The target is a TIR domain-containing protein from Pseudomonas.

Target sequence: MASEIFISHAVKDKELAEEVVELLQTGLNLDVSTIFCSSLPGLGIPAGVHFVNHIKGEIEAPKVVIALLTPNYFESQFCLSELGAAWARSHELLPLIVPPLAFKEVQGVLLGIQLSPVDNASSLTQIRDQLIDILGIAAKNKGLSAHWESKRDKFLKKLPRLLKKLPTPKHVTAADHYKVLEDLKGAKQSISERDDKIEELQAMVAALTKAKDRKEVAAIKRAHLPESETLEQLEAKLTESLKPFHQCVAFVAYNELGLQQEYKVDGFNDRELADDLHRAQSRNYITIDDSGYCVLSDNHPRIAQINKAFSALSQFLKSASEDLAEDFAETREMPLDLSNRDYWEYSIDERIKRISA

Starting minibinder: MFEQLQDIFVEMQITYIRIKKAKKKIKETKNKEIKKQYQEKLKRLEKEQSKLRKSYLKLYYAYLEEEYGEEFVKKLLN

This is the structural model for those sequences.
Amino acid sequence: MASEIFISHAVKDKELAEEVVELLQTGLNLDVSTIFCSSLPGLGIPAGVHFVNHIKGEIEAPKVVIALLTPNYFESQFCLSELGAAWARSHELLPLIVPPLAFKEVQGVLLGIQLSPVDNASSLTQIRDQLIDILGIAAKNKGLSAHWESKRDKFLKKLPRLLKKLPTPKHVTAADHYKVLEDLKGAKQSISERDDKIEELQAMVAALTKAKDRKEVAAIKRAHLPESETLEQLEAKLTESLKPFHQCVAFVAYNELGLQQEYKVDGFNDRELADDLHRAQSRNYITIDDSGYCVLSDNHPRIAQINKAFSALSQFLKSASEDLAEDFAETREMPLDLSNRDYWEYSIDERIKRISA
Amino acid sequence: MFEQLQDIFVEMQITYIRIKKAKKKIKETKNKEIKKQYQEKLKRLEKEQSKLRKSYLKLYYAYLEEEYGEEFVKKLLN
Repeated sequence: MASEIFISHAVKDKELAEEVVELLQTGLNLDVSTIFCSSLPGLGIPAGVHFVNHIKGEIEAPKVVIALLTPNYFESQFCLSELGAAWARSHELLPLIVPPLAFKEVQGVLLGIQLSPVDNASSLTQIRDQLIDILGIAAKNKGLSAHWESKRDKFLKKLPRLLKKLPTPKHVTAADHYKVLEDLKGAKQSISERDDKIEELQAMVAALTKAKDRKEVAAIKRAHLPESETLEQLEAKLTESLKPFHQCVAFVAYNELGLQQEYKVDGFNDRELADDLHRAQSRNYITIDDSGYCVLSDNHPRIAQINKAFSALSQFLKSASEDLAEDFAETREMPLDLSNRDYWEYSIDERIKRISA
Repeated sequence: MFEQLQDIFVEMQITYIRIKKAKKKIKETKNKEIKKQYQEKLKRLEKEQSKLRKSYLKLYYAYLEEEYGEEFVKKLLN
């Protein structure tokens, strides 16, 4: 492919555009016809004539447009019209911000598109990497990192002097010319976001209208609440951390972590549980103190995973929305409460049901 | 004409962002029915973006013809 990079720039910025072409051509070892520049509000000679003639017999658009965003660029109605046309014809747009233009001055015009400063070494290398990916440049044409860095650094060394040479527009900032457009864009974006939310709600209502019972309703509500999926994942992690151990360990975890109480061994009324707890202590899964109170072992790696999983769940619930708690209560018919034994029995470890204490 | 070009440009940018959001949602969503809904939405948004692009280019070439004449535009397209 001969012409794949299009540099959009103001006529007054031609010298800057030529240096950018030099950097890309020599730094990426590109053929002379791969890069071309266009600016239609020239001196009567169309900047795009070579571009149009070059691609006449092939796919009509370059693979990438690089826009050199300067105050001169934003002062020109033709440059802004060309940017829109290039973007409409192109798959990729890579805007470069050129000093003294600030990010704030551009964000209202190029909504949601990542802007790259032209005077930053890391940023230029990111642009090189993006171009390699977009153009599918073969490894043999890539050039060495040292070669690129040499060309990049030469360009950056020239840049301050080059920018001093460029004409400056009569107006102080380009953003002042487009204040009304910026306000319009903000309003249109807000409307678009509201329309997207309405569509989500309409889809939820449609699904609820087809629901046959409370289980289907709960499933639909859960699917439309991202917090529900996170809750289920955190519950699953706690369940998996308890699985390798006897249910008496899960019972101790419930008492210590959920209820924030230590269960006291009762060999008289709960002999089987007491025997299970003593076996768990002998394996260093729990600790029973001299008075008979049980806690999870503080030096067992697998028991530490129980604490970690519970802490993650507990922290998540501290910041979770009221909508999650309301949905949980409606669908599971119990409060979302880590101290509630029913919650543990039905959502965390059902084996706790086997323990009558 | 310039004002119309800017309005379409803004709509193209907003539609581009909505496309990106829909693609992200499709990748992240595990629920099959919701994923299908966003896949259908993505298809509509891409069709809308294609229409916006064509409208922009049509108006852009009309704008150039007004400013530089029909012969210039023919050279540019040729």

All structures and changes in binding described here come from computer predictions, with nothing measured at the bench.

## Step 1

What happens when the starting binder takes D7I and A22V in helix 1 and Y63F in helix 2?

Prediction: Computed binding holds steady. Ile7 gives up Asp7's salt bridge to target Lys188, and position 22 stays off the interface. Phe63 lies against target Phe78 and Ser81 as tyrosine did, so both the hydroxyl and that salt bridge seem dispensable. The starting design remains the incumbent.

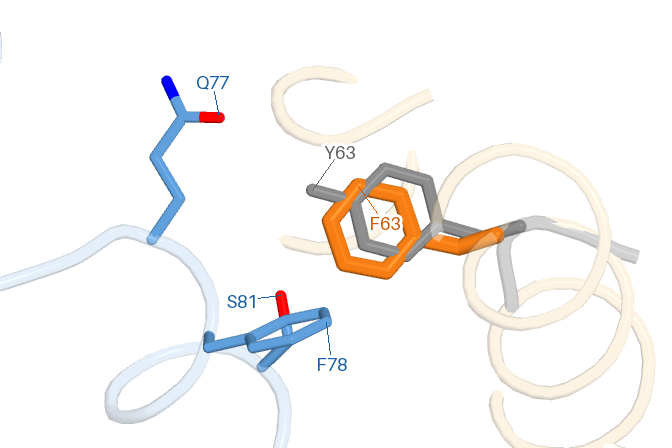
Y63F beside target Gln77, Phe78 and Ser81, with the old side chain gray, the new one orange and target residues blue. Only one of the repeated predictions is pictured each time, with dashes for its possible hydrogen bonds; the discussion ignores those that don't recur across predictions.

## Step 2

How do R44K, Y56D and Y68I, all in helix 2, fare?

Prediction: Computed binding goes down sharply. Binder Tyr56 covered target Gly84 and Ala85 and hydrogen-bonded to the Ser81 backbone; aspartate meets the Ala85 backbone and Ala88 instead. Lys44 loses arginine's salt bridge to target Glu199, and Ile68 trades target Phe78 for Phe51. Replacing a ring with a charge over small, nonpolar residues may be costly, but any of the three swaps could contribute.

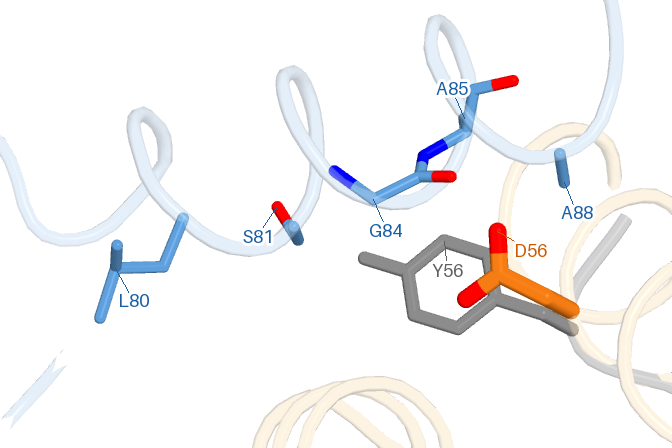
Y56D with target Ser81, Gly84, Ala85 and Ala88.

## Step 3

What about L5F and I14N in helix 1, with K30R in the following loop?

Prediction: The set is computed to be unfavorable. Phe5 makes fuller contact with target Ser81, while Arg30 finds no lasting partner. Asn14 hydrogen-bonds to target Ser192 but gives up isoleucine's contact with Lys188. A new hydrogen bond may not repay lost nonpolar packing, since polar groups must first shed their water.

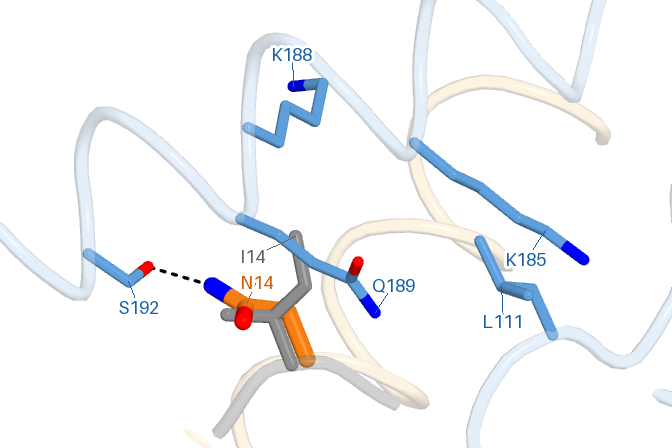
I14N with target Lys188, Gln189 and Ser192.

## Step 4

Where do Y63W in helix 2 and L76G in helix 3 take the design?

Prediction: Computed binding goes up. Trp63 keeps tyrosine's contacts with target Phe78 and Ser81 and extends to Gln77. Gly76 loses leucine's contact with target Val52. The broader ring is a plausible source of the gain, though neither swap is tested alone. Both enter the new incumbent.

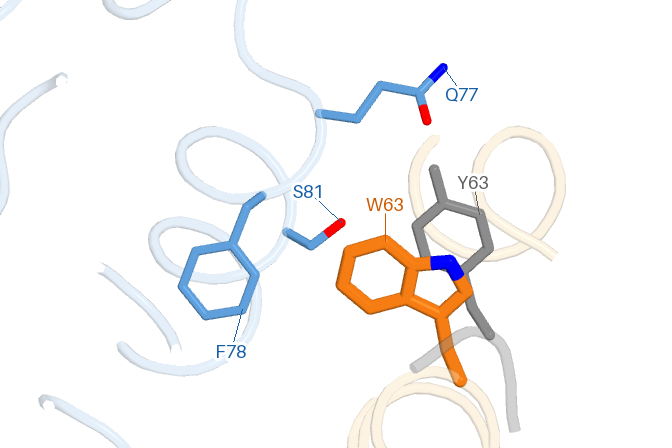
Y63W with target Gln77, Phe78 and Ser81.

## Step 5

What comes of E11D in helix 1, plus Q37F and R53E in helix 2?

Prediction: Computed binding barely moves. Asp11 preserves the salt bridge to target Lys188. Phe37 settles against target Glu199, Glu200 and Ala203, where glutamine only grazed the last. Glu53 stays on target Ala88 but loses arginine's hydrogen bonds to that residue's backbone and to Ser90. Gains and losses may cancel, and the incumbent stands.

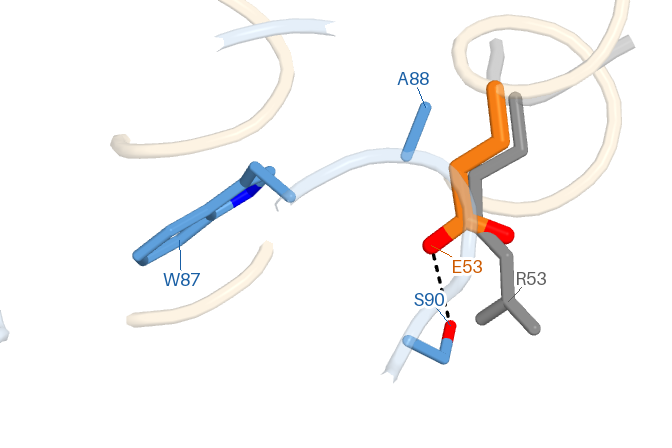
R53E with target Trp87, Ala88 and Ser90.

## Step 6

How does helix 1 respond to Q6R, E11L and M12Q?

Prediction: These swaps are computed to be strongly unfavorable, and the binder shifts on the target. Leu11 cannot keep glutamate's salt bridge to target Lys188. Gln12 only skims target Trp87 and Ala88, where methionine fitted closely, and Arg6 is as marginal as glutamine was. Losing a charge pair and a hydrophobic contact together could explain the movement.

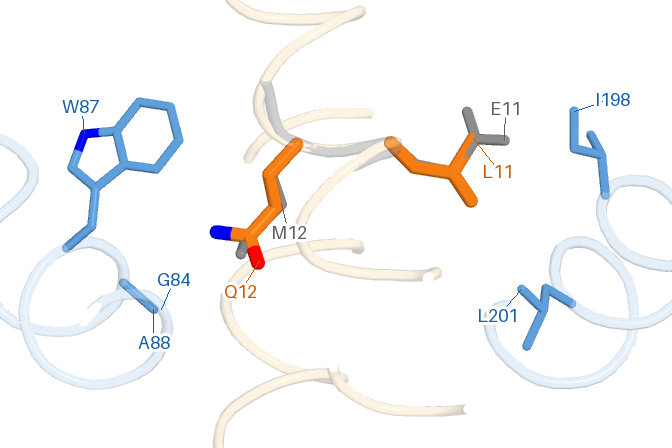
M12Q and E11L with target Gly84, Trp87, Ala88, Ile198 and Leu201, the old binder overlaid on the new pose.

## Step 7

What follows from one swap per helix: Q6M, R53E and F72I?

Prediction: The combination is computed to be favorable. Met6 rests on target Leu80 and Leu181, which glutamine only brushed. Ile72 reaches target Phe51, whereas phenylalanine had no stable partner. Glu53 again sheds two hydrogen bonds while staying on target Ala88. The added hydrophobic contacts probably help, though the credit cannot be divided. All three swaps pass into the incumbent.

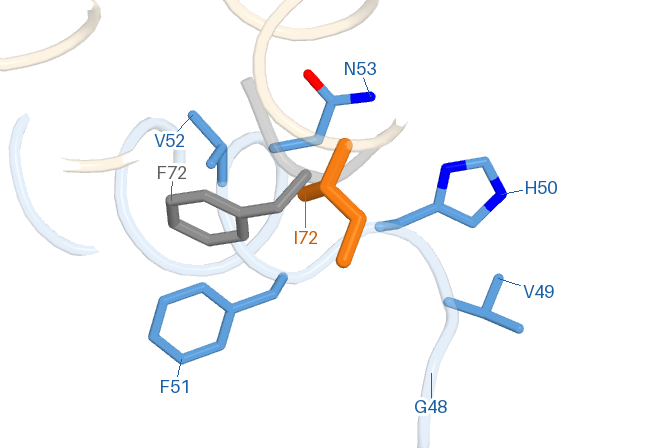
F72I beside the target stretch from Gly48 to Asn53, including Phe51.

## Step 8

What if M6K in helix 1 is paired with L77M near the binder's C-terminus?

Prediction: Computed binding goes down. Lys6 leaves target Leu80 and hardly reaches Leu181, both of which methionine engaged. Met77 adds only a glancing contact with target His50, and binder Asp7 loses its salt bridge. A charged tip likely suits the two leucines poorly, so Met6 stays.

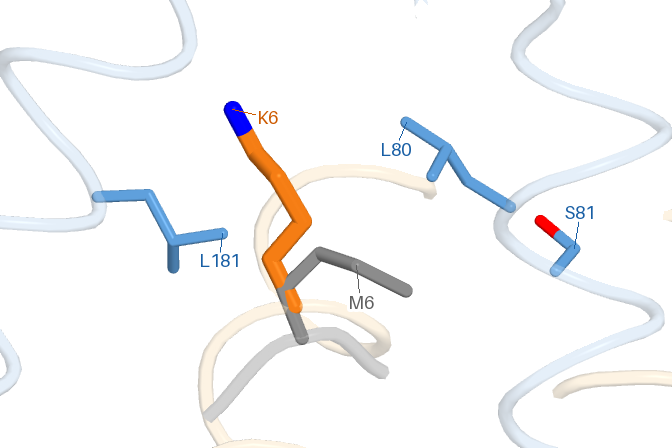
M6K with target Leu80, Ser81 and Leu181.

## Step 9

Do I14V in helix 1 and K75Q in helix 3 change anything?

Prediction: The pair is computed to be roughly neutral. Valine, one carbon smaller than isoleucine, still sits against target Lys188 and Gln189. Gln75 loses only a faint contact with target Asn53. Binder position 14 apparently accepts either branched hydrophobic residue. The incumbent is unchanged.

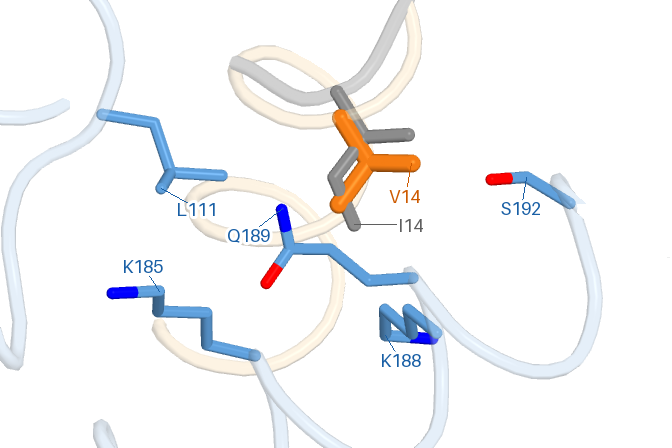
I14V with target Lys188, Gln189 and Ser192.

## Step 10

What is the effect of F2K in helix 1 with L57S in helix 2?

Prediction: Computed binding goes down steeply, and the binder can no longer be placed reliably. In the incumbent, Phe2 contacts target Gln77, Leu80 and His177, while Leu57 contacts target Ala85, Ala88 and Arg89. The new contacts are unknown, but making both hydrophobic positions polar may remove two anchors at once.

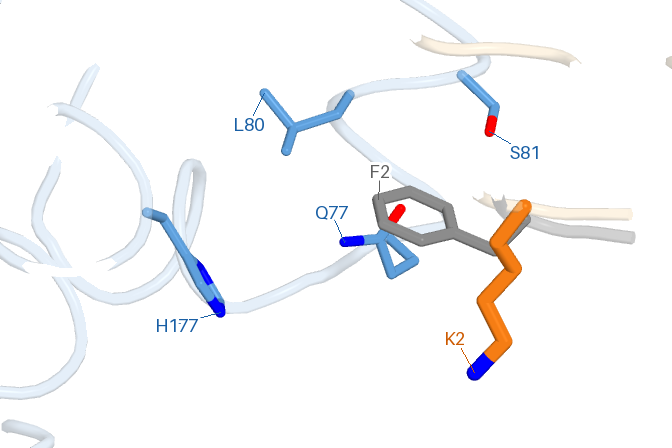
F2K with target Gln77, Leu80, Ser81 and His177.

## Step 11

How do two smaller residues, F2G in helix 1 and Y68V in helix 2, compare?

Prediction: They are computed to be unfavorable. Val68 retains tyrosine's partners, target Phe51 and Phe78. Gly2 keeps only a trace of contact with target Gln77 and leaves Leu80 and His177. The missing ring at binder position 2 is the likelier cause, and glycine also tends to loosen helices.

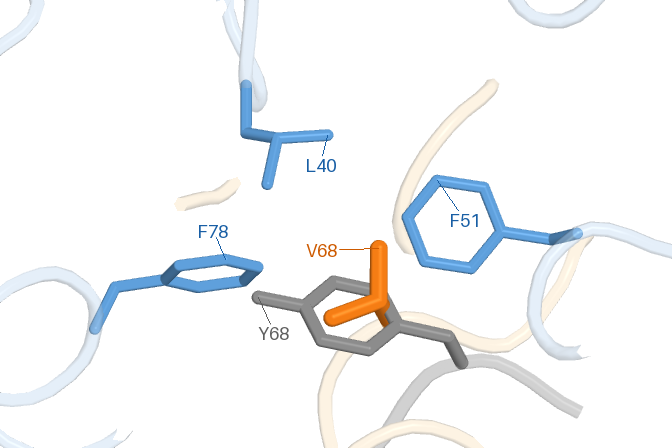
Y68V with target Leu40, Phe51 and Phe78.

## Step 12

What results from M6F, Y56F and I72V, spread over the three helices?

Prediction: Computed binding goes down by a wide margin. Phe6 keeps target Leu181 but exchanges Leu80 for Val109, and the shorter Val72 loses target Phe51. Phe56 still covers target Gly84 and Ala85, but has no hydroxyl to bond to the Ser81 backbone. Each swap stays nonpolar, so shape or the missing hydrogen bond may be responsible.

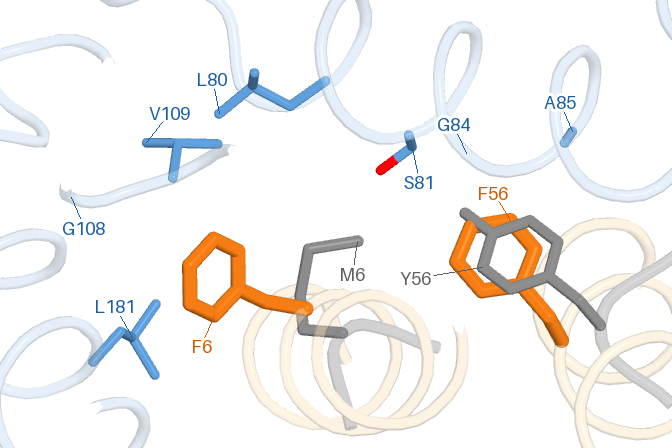
Y56F and M6F with target Leu80, Ser81, Gly84, Ala85, Val109 and Leu181.

## Step 13

And if Y56F in helix 2 comes with L5K in helix 1?

Prediction: This pair is computed to be highly unfavorable. Lys5 meets target Ser81 more fully than leucine did, and Phe56 again keeps its packing without the backbone hydrogen bond. Binder Trp63 and Tyr68 lose target Gln77 and Phe78, respectively. Every design replacing Tyr56 falls sharply, which suggests its hydroxyl matters, although other swaps always accompany the change.

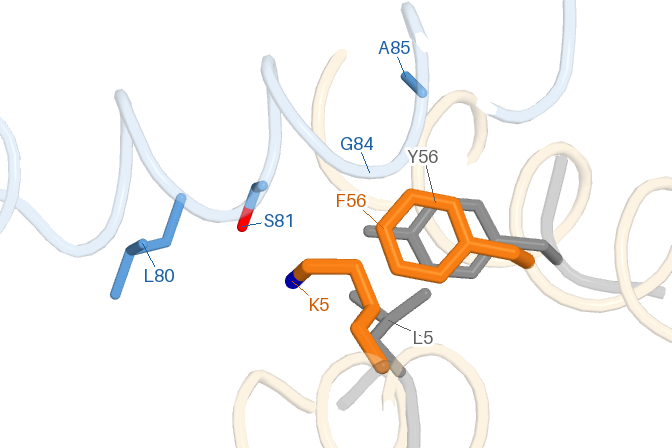
Y56F and L5K with target Leu80, Ser81, Gly84 and Ala85.

## Step 14

What do F2M and I14K in helix 1 do alongside K41A in helix 2?

Prediction: Computed binding goes down heavily, and the binder changes position. Of phenylalanine's three partners, Met2 retains only target Gln77. Lys14 leaves target Lys188 and Gln189, perhaps repelled by the like charge. Ala41 forfeits salt bridges to target Asp196 and Glu199. With losses at three sites, none can be singled out.

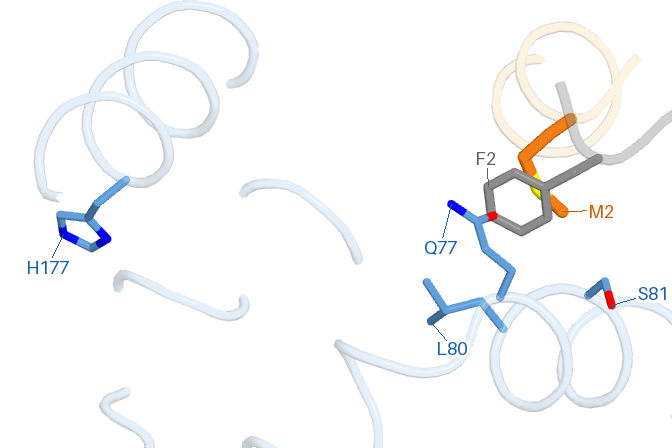
F2M with target Gln77, Leu80, Ser81 and His177.

## Step 15

How does F2N in helix 1 work with Y68I in helix 2?

Prediction: The two are computed to be unfavorable. Asn2 holds none of phenylalanine's contacts, and binder Met6 slips off target Leu80. Ile68 keeps target Phe51 but loses Phe78. Lysine, glycine, methionine and asparagine at binder position 2 all accompany declines, consistent with a preference for the ring.

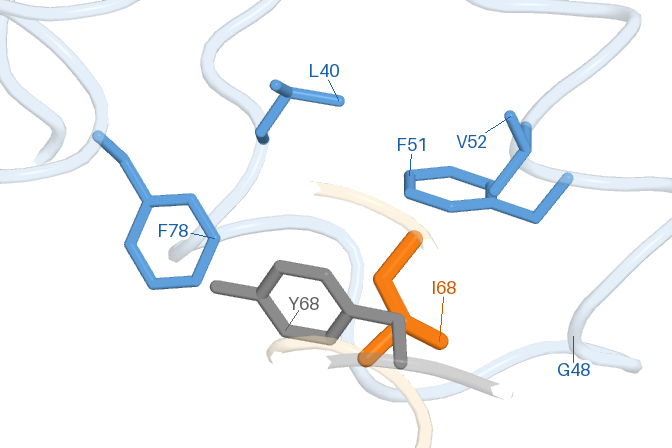
Y68I with target Phe51, Val52 and Phe78.

## Step 16

What happens with F9L and R18K, both in helix 1?

Prediction: Computed binding goes down markedly. Binder Phe9 spanned target Leu83, Gly84, Trp87 and Leu110, whereas leucine reaches only Gly84. Lys18 keeps the salt bridge to target Asp196 and adds a hydrogen bond to Ser192, though binder Lys41 loses target Glu199. An underfilled hydrophobic pocket seems the likeliest explanation, and the incumbent stays.

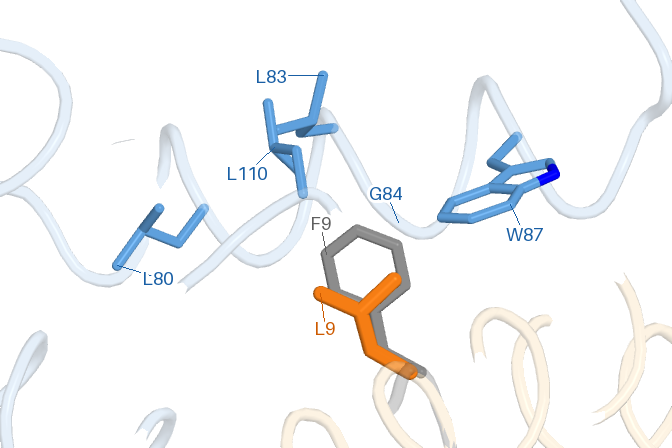
F9L with target Leu83, Gly84, Trp87 and Leu110.

## What this target wants

The best design comes from step 7 and carries Q6M, R53E, Y63W, F72I and L76G. Its computed binding is far above the starting design's, and its interface is modelled with confidence.

Final sequence: MFEQLMDIFVEMQITYIRIKKAKKKIKETKNKEIKKQYQEKLKRLEKEQSKLEKSYLKLYYAWLEEEYGEEIVKKGLN

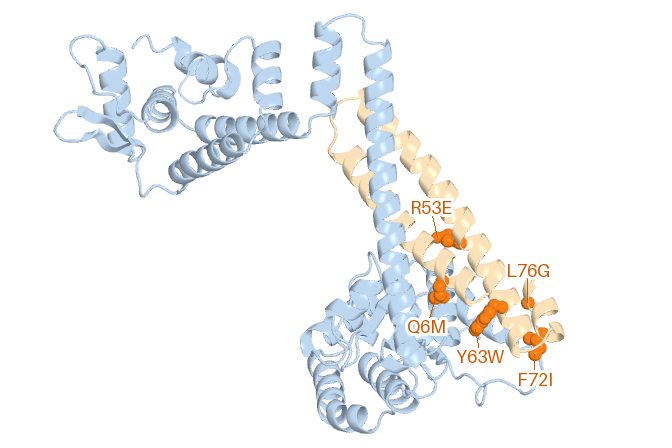
The final complex, with the target pale blue, the binder pale orange and side chains that differ from the start as orange spheres.

Because swaps always come in groups, preferences at single positions are inferences. In binder helix 1, the predictions favor aromatic rings at position 2, against target Gln77, Leu80 and His177, and at position 9, against Leu83, Trp87 and Leu110. They favor methionine at 6, between target Leu80 and Leu181, and at 12, beside Trp87. Near target Lys188, they favor an acid at 11 and isoleucine or valine at 14.

In helices 2 and 3, they favor Tyr56 bonded to the target's Ser81 backbone, Leu57 on target Ala85 and Ala88, Trp63 across target Gln77, Phe78 and Ser81, and Ile72 on target Phe51. Basic binder residues at 18, 41 and 44 complement target Asp196 and Glu199.

The predictions argue against shrinking the aromatic anchors, removing the Tyr56 hydroxyl, or putting polar or charged side chains at binder positions 2, 6, 12, 14 and 57.